The target is coactosin-like protein from Plakobranchidae.

Target sequence: MPTTVDKDAISPLYEAVRDDGNELTWLTVRRDGGDLVVDSSGTEYDEFLACLKEDECRFGYVRVTTGDEMSKRAKFAFITWSAPSAGALKRAQLSVDKTALKNVIKSFAVELLTDDKADLSLENVSALVRKAGGANYGTG

Starting binder: QSYYLLKNMSDEDLYEALYYLIEALEEYADESKKDKEMREKLKKMAEKIKKAIKNNEQERYVELVIEAVRLLIEYLRKKENQ

Structure prediction before any mutation:
């Protein structure tokens, strides 16, 4: 069961989302055959949510700005979308694929696995990031 | 490659994968009414995983993920050829 990661495409987008000078705030990743590949990227959180389809699993990496007006900080969330209409084998594969992707997307404050878009409201994700206090859940 | 990657999984991610694999194995066993041999293989694999989890045999989890996935791929290939 090999999983390869298209790091030549994913790594530059990951770095762009982390870059304070770049307008990108999110990227998504999907499985294509045996590979994890870029699905989409953008600047608006609602567009990120629109990428999460009921029958297609995805990973997301999102930039969230927290703090008050004088000390705003960018924090990052690693999101696993376990699509509610996807079959159990695909959901198991998604759980396995996380490890492969985390070798490329190494730095984030929180990780969230969900099958319900209500869990992914910007308010909820921001609260999770703030509560984590800068903890690093990546393996790097 | 796959084996090495699976060995680096966190315990929580590995347990999660095993949980979904049990569900898939049982679902496909129910679909395999006419193929009694495949149905038994799927059921046995699901029970093997359940037993390992119950007995906390964590050292076997990676091996079990690999075995279960190979069996599910075998099932899907057979289904496509019918």
């Amino acid at each position: 069961m090999p999983t390869t990661v298209d790091k030549d495409a994913i790594s530059p987008l990951y770095e762009a989302v982390r870059d304070d000078g770049n307008e990108l705030t999110w990227l998504t990743v999907r499985r294509d055959g045996g590979d994890l590949v870029v699905d989409s990227s953008g600047t608006e959180y609602d567009e990120f949510l629109a990428c999460l389809k009921e029958d297609e699993c995805r990973f997301g990496y999102v930039r969230v700005t927290t703090g008050d007006e004088m000390s705003k900080r960018a924090k990052f969330a690693f999101i696993t979308w376990s699509a509610p209409s996807a079959g159990a084998l695909k959901r198991a594969q998604l759980s396995v694929d996380k490890t492969a992707l985390k070798n490329v997307i190494k730095s984030f404050a929180v990780e969230l696995l969900t099958d319900d878009k209500a869990d992914l409201s910007l308010e909820n994700v921001s609260a999770l990031v703030r509560k984590a206090g800068g903890a690093n859940y990546g393996t790097g | 490659q796959s084996y090495y990657l699976l060995k680096n999984m966190s315990d929580e991610d590995l347990y999660e994968a095993l949980y979904y694999l049990i569900e898939a194995l049982e679902e496909y066993a129910d679909e395999s009414k006419k193929d009694k041999e495949m149905r038994e293989k799927l059921k046995k694999m699901a029970e093997k995983i359940k037993k390992a989890i119950k007995n906390n045999e964590q050292e076997r989890y990676v091996e079990l993920v690999i075995e279960a996935v190979r069996l599910l791929i075998e099932y899907l290939r057979k289904k496509e050829n019918q």

The structures and every effect on binding described here are computed predictions, not measurements.

## Mutant 1

The binder takes S2->D, Y20->N and V69->L. S2 hydrogen-bonds to the backbone of target M1, V69 touches that same methionine, and Y20 rests on target R91 and A92.

With these installed, the binder is predicted to be far superior, and it becomes the running best. N20 hydrogen-bonds to target R91, which also gains a salt bridge from binder E23. D2 moves against target P2, and L69 makes only glancing contacts. Better polar pairing around R91 may explain the gain, though no mutation is tested alone.

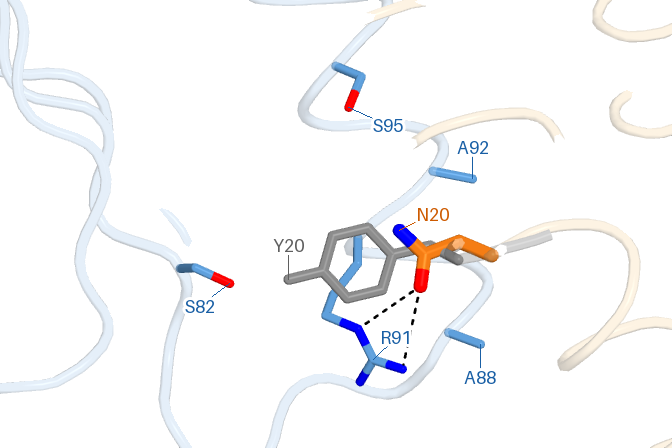
Y20->N near target A88, R91 and A92, with the old side chain gray, the new one orange and target residues blue. Here and below, any dashes link polar atoms that lie close in one sampled model; the text counts only contacts that most of the models share.

## Mutant 2

The mutations are L6->V, E16->N and A24->V. On the target, L6 contacts V96, E16 grazes S95 and L113, and A24 sits against A88 and L89.

For this variant, we'd expect much weaker binding than the running best's. No reliable bound arrangement emerges. Valine may crowd the space alanine fills at 24, but that is a guess.

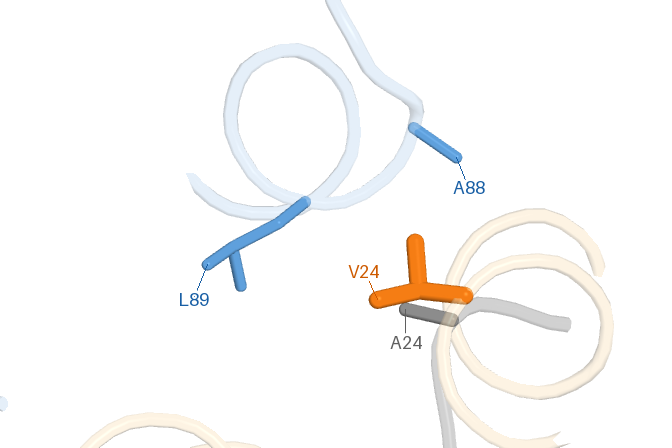
A24->V beside target A88 and L89.

## Mutant 3

Next come A17->S, L21->F and A24->Q. A17 brushes target A92 and S95, L21 leans on A92, and A24 meets A88 and L89.

Once these are adopted, the binder is expected to hold the target far more loosely. Its placement is uncertain. All three side chains grow, which plausibly keeps the binder's second helix from seating against the target's small alanines.

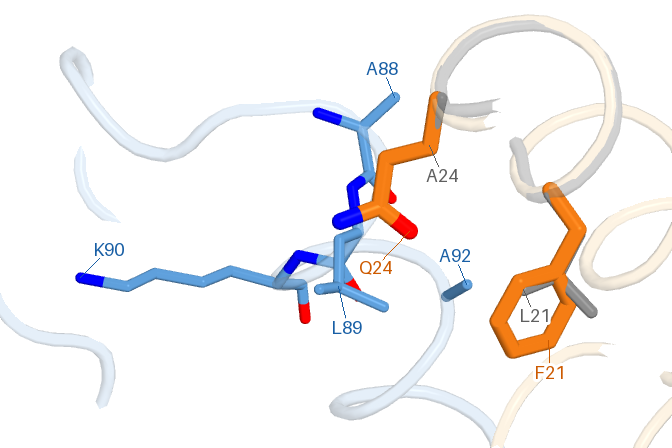
A24->Q and L21->F near target A88, L89 and A92, with the variant overlaid on the earlier pose.

## Mutant 4

This one pairs K34->G with R70->D. K34 is in a loop with no lasting target contact, while R70 skims target M1.

With both installed, the predicted binder is markedly inferior. The new residues' own contacts are unchanged, yet binder N20 loses target R91 and binder E23 leaves target A88. The effect seems indirect, and the contacts don't reveal its cause.

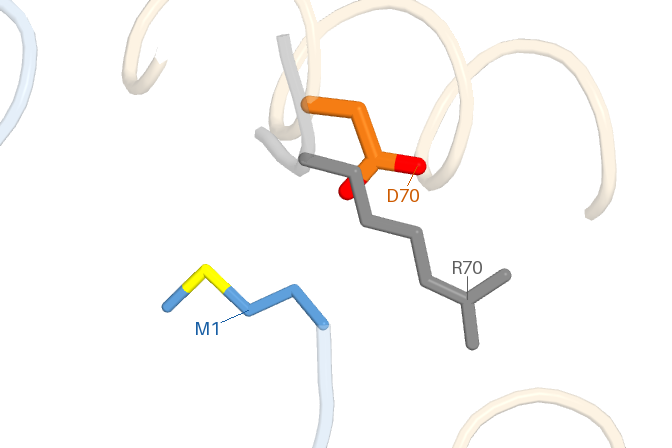
R70->D beside target M1.

## Mutant 5

D13->F replaces a salt-bridge partner of target K98, and L76->N replaces a leucine lying against target L89.

We'd expect binding to be far weaker than the running best's, and the complex is too uncertain to read. Phenylalanine cannot pair with lysine's charge as aspartate does, and asparagine is a poor match for leucine, so either could be responsible.

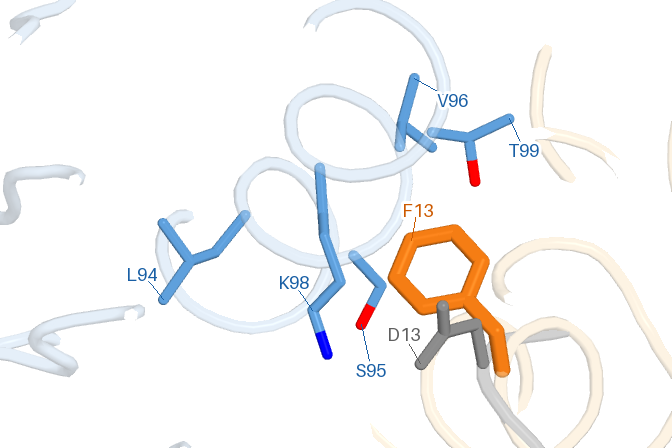
D13->F near target S95, K98 and T99, with the variant overlaid on the earlier pose.

## Mutant 6

Here we have L6->I, E16->M and L76->V. L6 touches target V96, E16 lies at the edge of target S95 and L113, and L76 touches target L89.

Once these are in, the binder is predicted to bind much more loosely. I6 and V76 keep their partners and M16 grazes target S95, but binder N20 again loses target R91. The shorter V76 might shift the helices, though this mutant can't separate the three mutations.

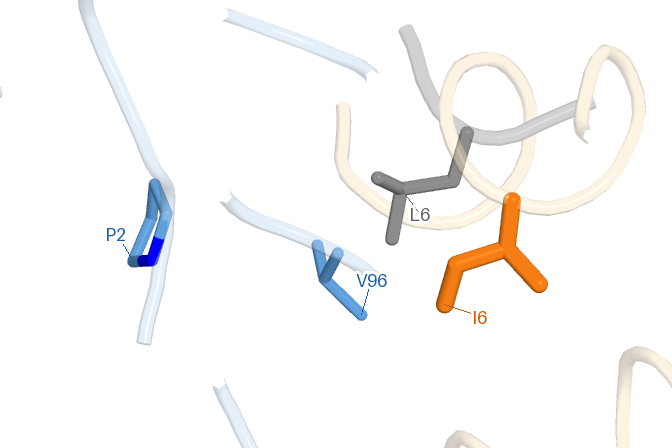
L6->I near target P2 and V96.

## Mutant 7

The mutations are D2->N and R70->Y. D2 rests on target P2, and R70 only just reaches target M1.

With these installed, the binder should prove about equivalent in the prediction, so the running best stays. N2 adds a hydrogen bond to the backbone of target T3, and Y70 covers target M1 and P2. Extra contact with this probably flexible tail may be worth little.

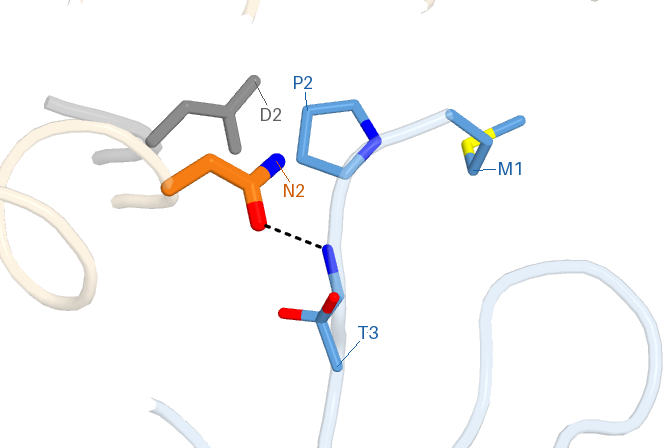
D2->N beside target M1, P2 and T3.

## Mutant 8

This mutant carries D2->V, N20->W and A24->M. On the target, D2 contacts P2, N20 hydrogen-bonds to R91, and A24 nestles against A88 and L89.

Expected binding is far weaker than the running best's. The binder docks differently, with W20 on target L89, A92, Q93 and V96, and M24 over by target P2. The larger side chains probably don't fit the original arrangement.

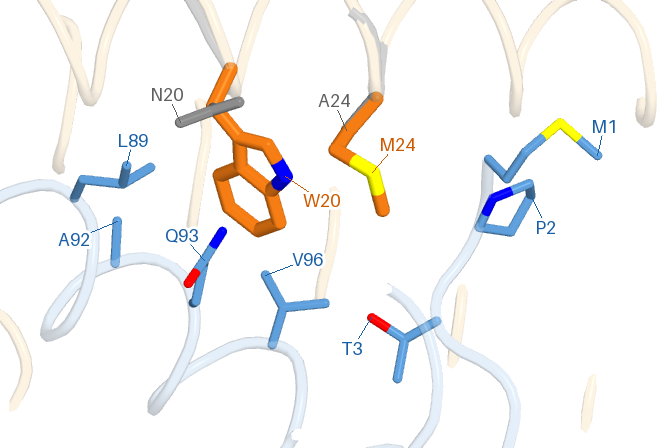
N20->W and A24->M near target P2, L89, A92 and V96, with the old binder overlaid on the new pose.

## Mutant 9

Now the binder takes D13->A, E23->L and Y28->L. D13 and E23 form salt bridges with target K98 and R91 respectively, and Y28 lightly touches target L89.

Once adopted, these give a much looser predicted grip, with no trustworthy docking. Removing both acidic partners of the target's basic residues is the likeliest reason.

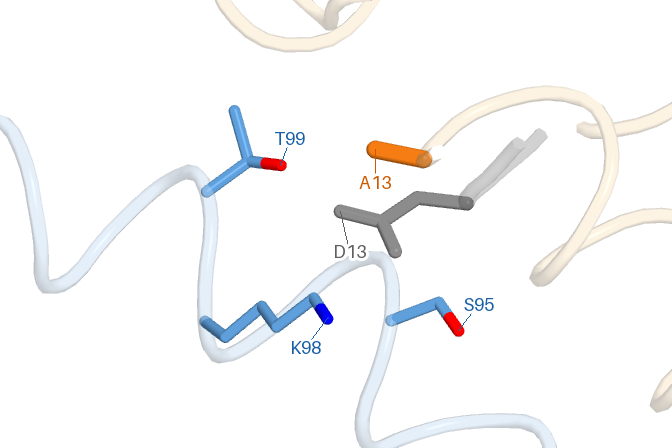
D13->A near target S95, K98 and T99.

## Mutant 10

The mutations are D2->I, V65->W and I73->Q. D2 lies on target P2, while V65 and I73 graze target V96 and M1 respectively.

With these installed, the binder is predicted to be far inferior, and it finds no dependable position. Bulky W65 or polar Q73 could disturb the binder's own packing, but there are no contacts to confirm that.

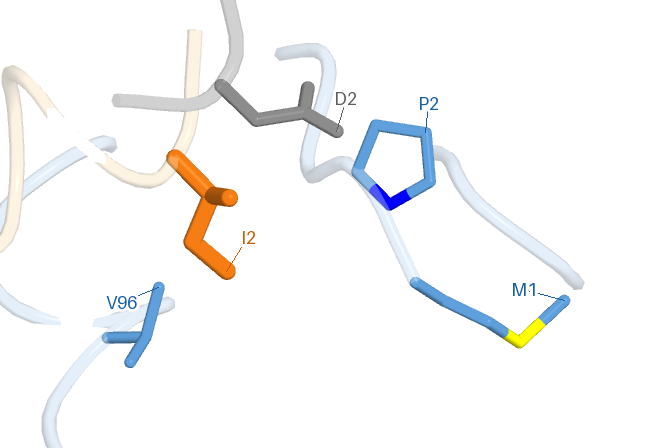
D2->I near target M1, P2 and V96.

## Mutant 11

This one combines L6->Y, I66->W and L69->H. L6 contacts target V96, I66 has no steady partner on the target, and L69 brushes target L89, Q93 and V96.

We'd expect binding well below the running best's. Y6 hydrogen-bonds to the backbone of target M1 and H69 to target Q93, but the bond from binder N20 to target R91 disappears. The added bulk may nudge the binder out of register, which new hydrogen bonds apparently can't offset.

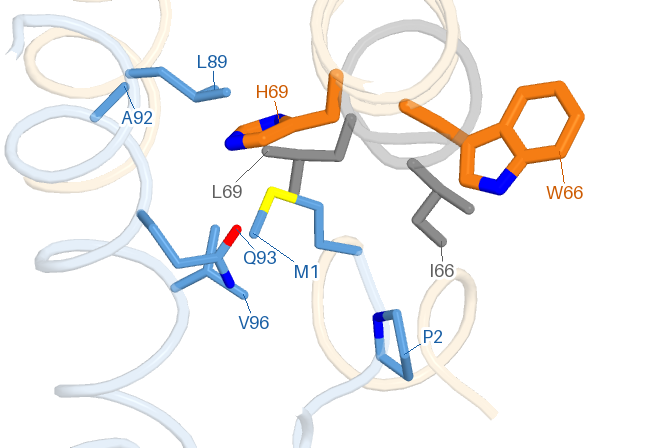
L69->H and I66->W near target M1, L89, Q93 and V96.

## Mutant 12

D13->N and E23->Q swap the acids facing target K98 and R91 for their amides.

Once both are adopted, the binder is expected to bind far more loosely, and no credible complex forms. Shape hardly changes here, so charge probably matters at one or both positions.

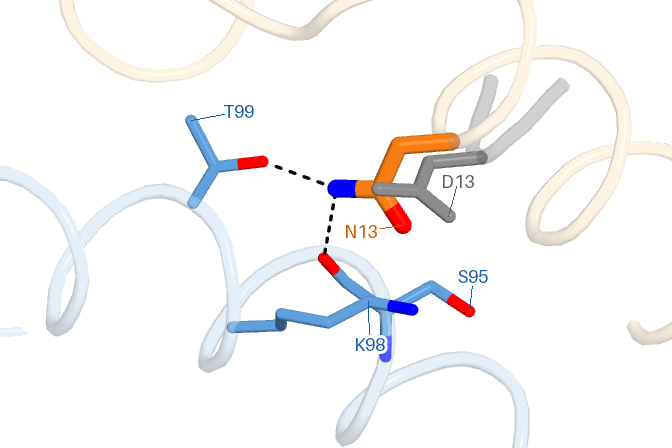
D13->N near target S95, K98 and T99.

## Mutant 13

The pair here is A17->S and Y28->N. A17 makes light contact with target A92 and S95, as Y28 does with target L89.

With these installed, the predicted binder is much worse, and where it sits is unclear. Both mutations put small polar groups near nonpolar surface, so even light hydrophobic contacts may count. Both also tend to weaken a helix.

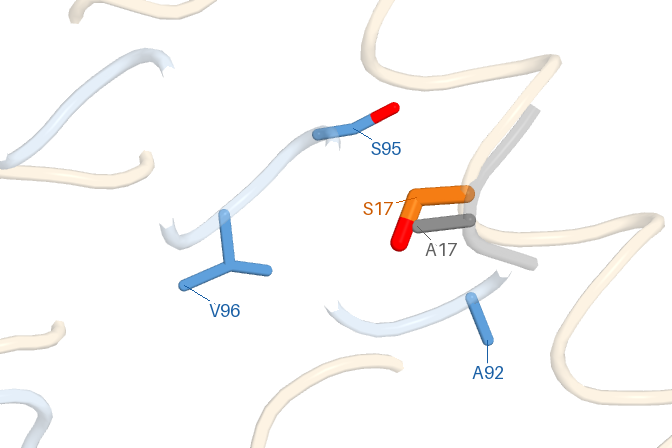
A17->S near target A92, S95 and V96.

## Mutant 14

The mutations are L5->I and I73->Y. L5 touches target A100, and I73 just reaches target M1.

For this variant, we'd expect stronger binding, and it becomes the running best. I5 contacts both T99 and A100 on the target, while Y73 spans target M1 and L89 and hydrogen-bonds to target Q93. Tyrosine offers both a ring for packing and a hydroxyl, which may suit this mixed surface, though I5 could share the credit.

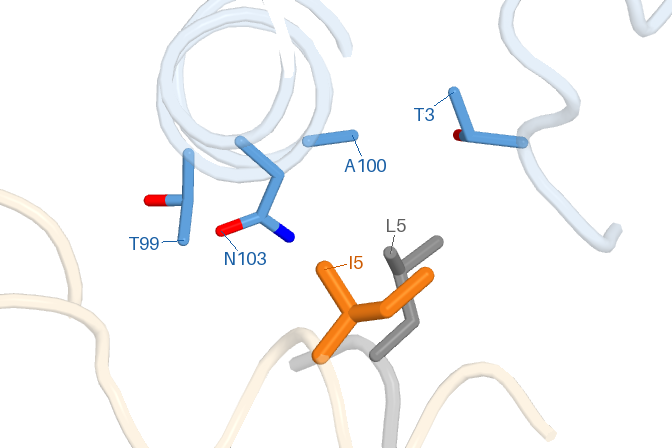
L5->I near target T99 and A100.

## Mutant 15

Next are N8->G and E16->M. N8 grazes target T99, and E16 grazes target S95.

Once these are adopted, the binder is predicted to bind more tightly, making this the running best. G8 remains marginal, while M16 settles onto target L113, plausibly a better partner for methionine than for glutamate. E16->M also appeared in mutant 6, so its value may depend on the accompanying mutations.

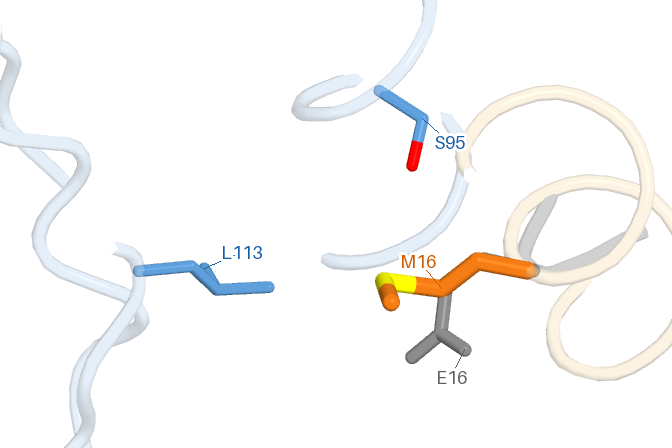
E16->M near target S95 and L113.

## Mutant 16

This mutant has Q1->S, L6->I and L72->G. Q1 makes no consistent target contact, L6 lies against target V96, and L72 against target L89.

With these installed, the binder is predicted to be superior and takes over as the running best. S1 stays free, I6 keeps target V96, binder I5 now reaches V96 too, and G72 retains only a faint contact with target L89. Trimming position 72 might let neighbors settle, but the contacts don't establish that. With L6->I and E16->M both now in improved designs, suspicion for mutant 6 falls on L76->V, although the background differs.

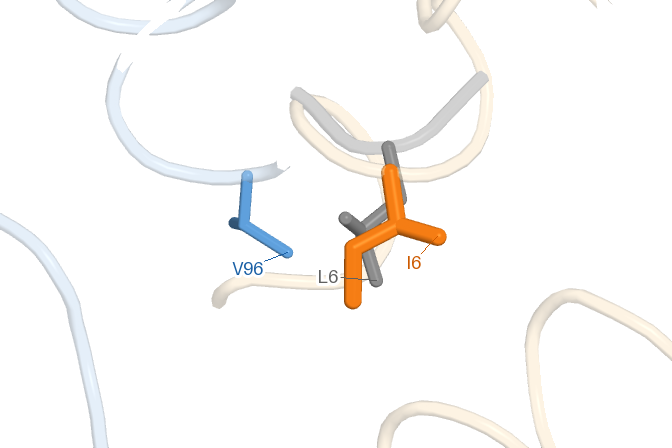
L6->I beside target V96.

## The overall best

Mutant 16 is the best design, carrying the mutations of mutants 1, 14, 15 and 16. It has a confidently modelled interface and is predicted to bind far better than the start.

Final binder: SDYYIIKGMSDEDLYMALYNLIEALEEYADESKKDKEMREKLKKMAEKIKKAIKNNEQERYVELVIEALRLGYEYLRKKENQ

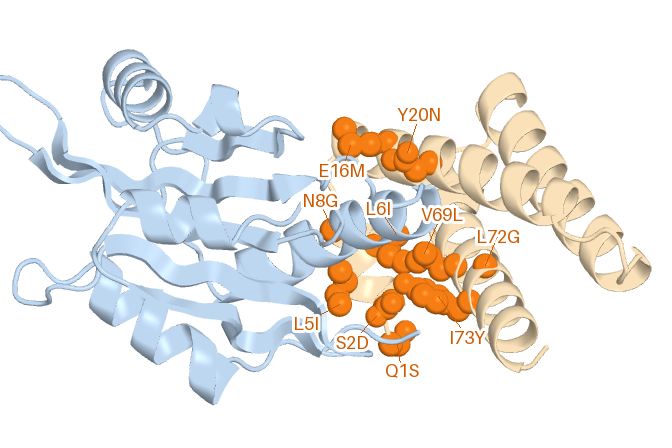
The final complex, with the target pale blue, the binder pale orange and side chains that differ from the start as orange spheres.

## What this target wants

The predictions favor a close fit along the target's helical surface from A88 to A100. Target K98 and R91 want acidic partners, supplied by binder D13 and E23, with N20 adding a hydrogen bond to R91. On the binder, aliphatic I5, I6 and M9 cover target V96 and its neighbors, and M16 reaches target L113. Binder Y28, Y73 and L76 gather around target L89, with Y73 also bonding to target Q93. Small A17 and A24, along with L21, appear to suit the target's alanines.

The predictions argue against neutralizing D13 and E23, enlarging positions 17 or 24, shortening L76, or disturbing the bond between N20 and target R91. Extra contacts with the target's N-terminal tail show no clear benefit by themselves. Since every mutant changes several residues, each of these preferences is an inference.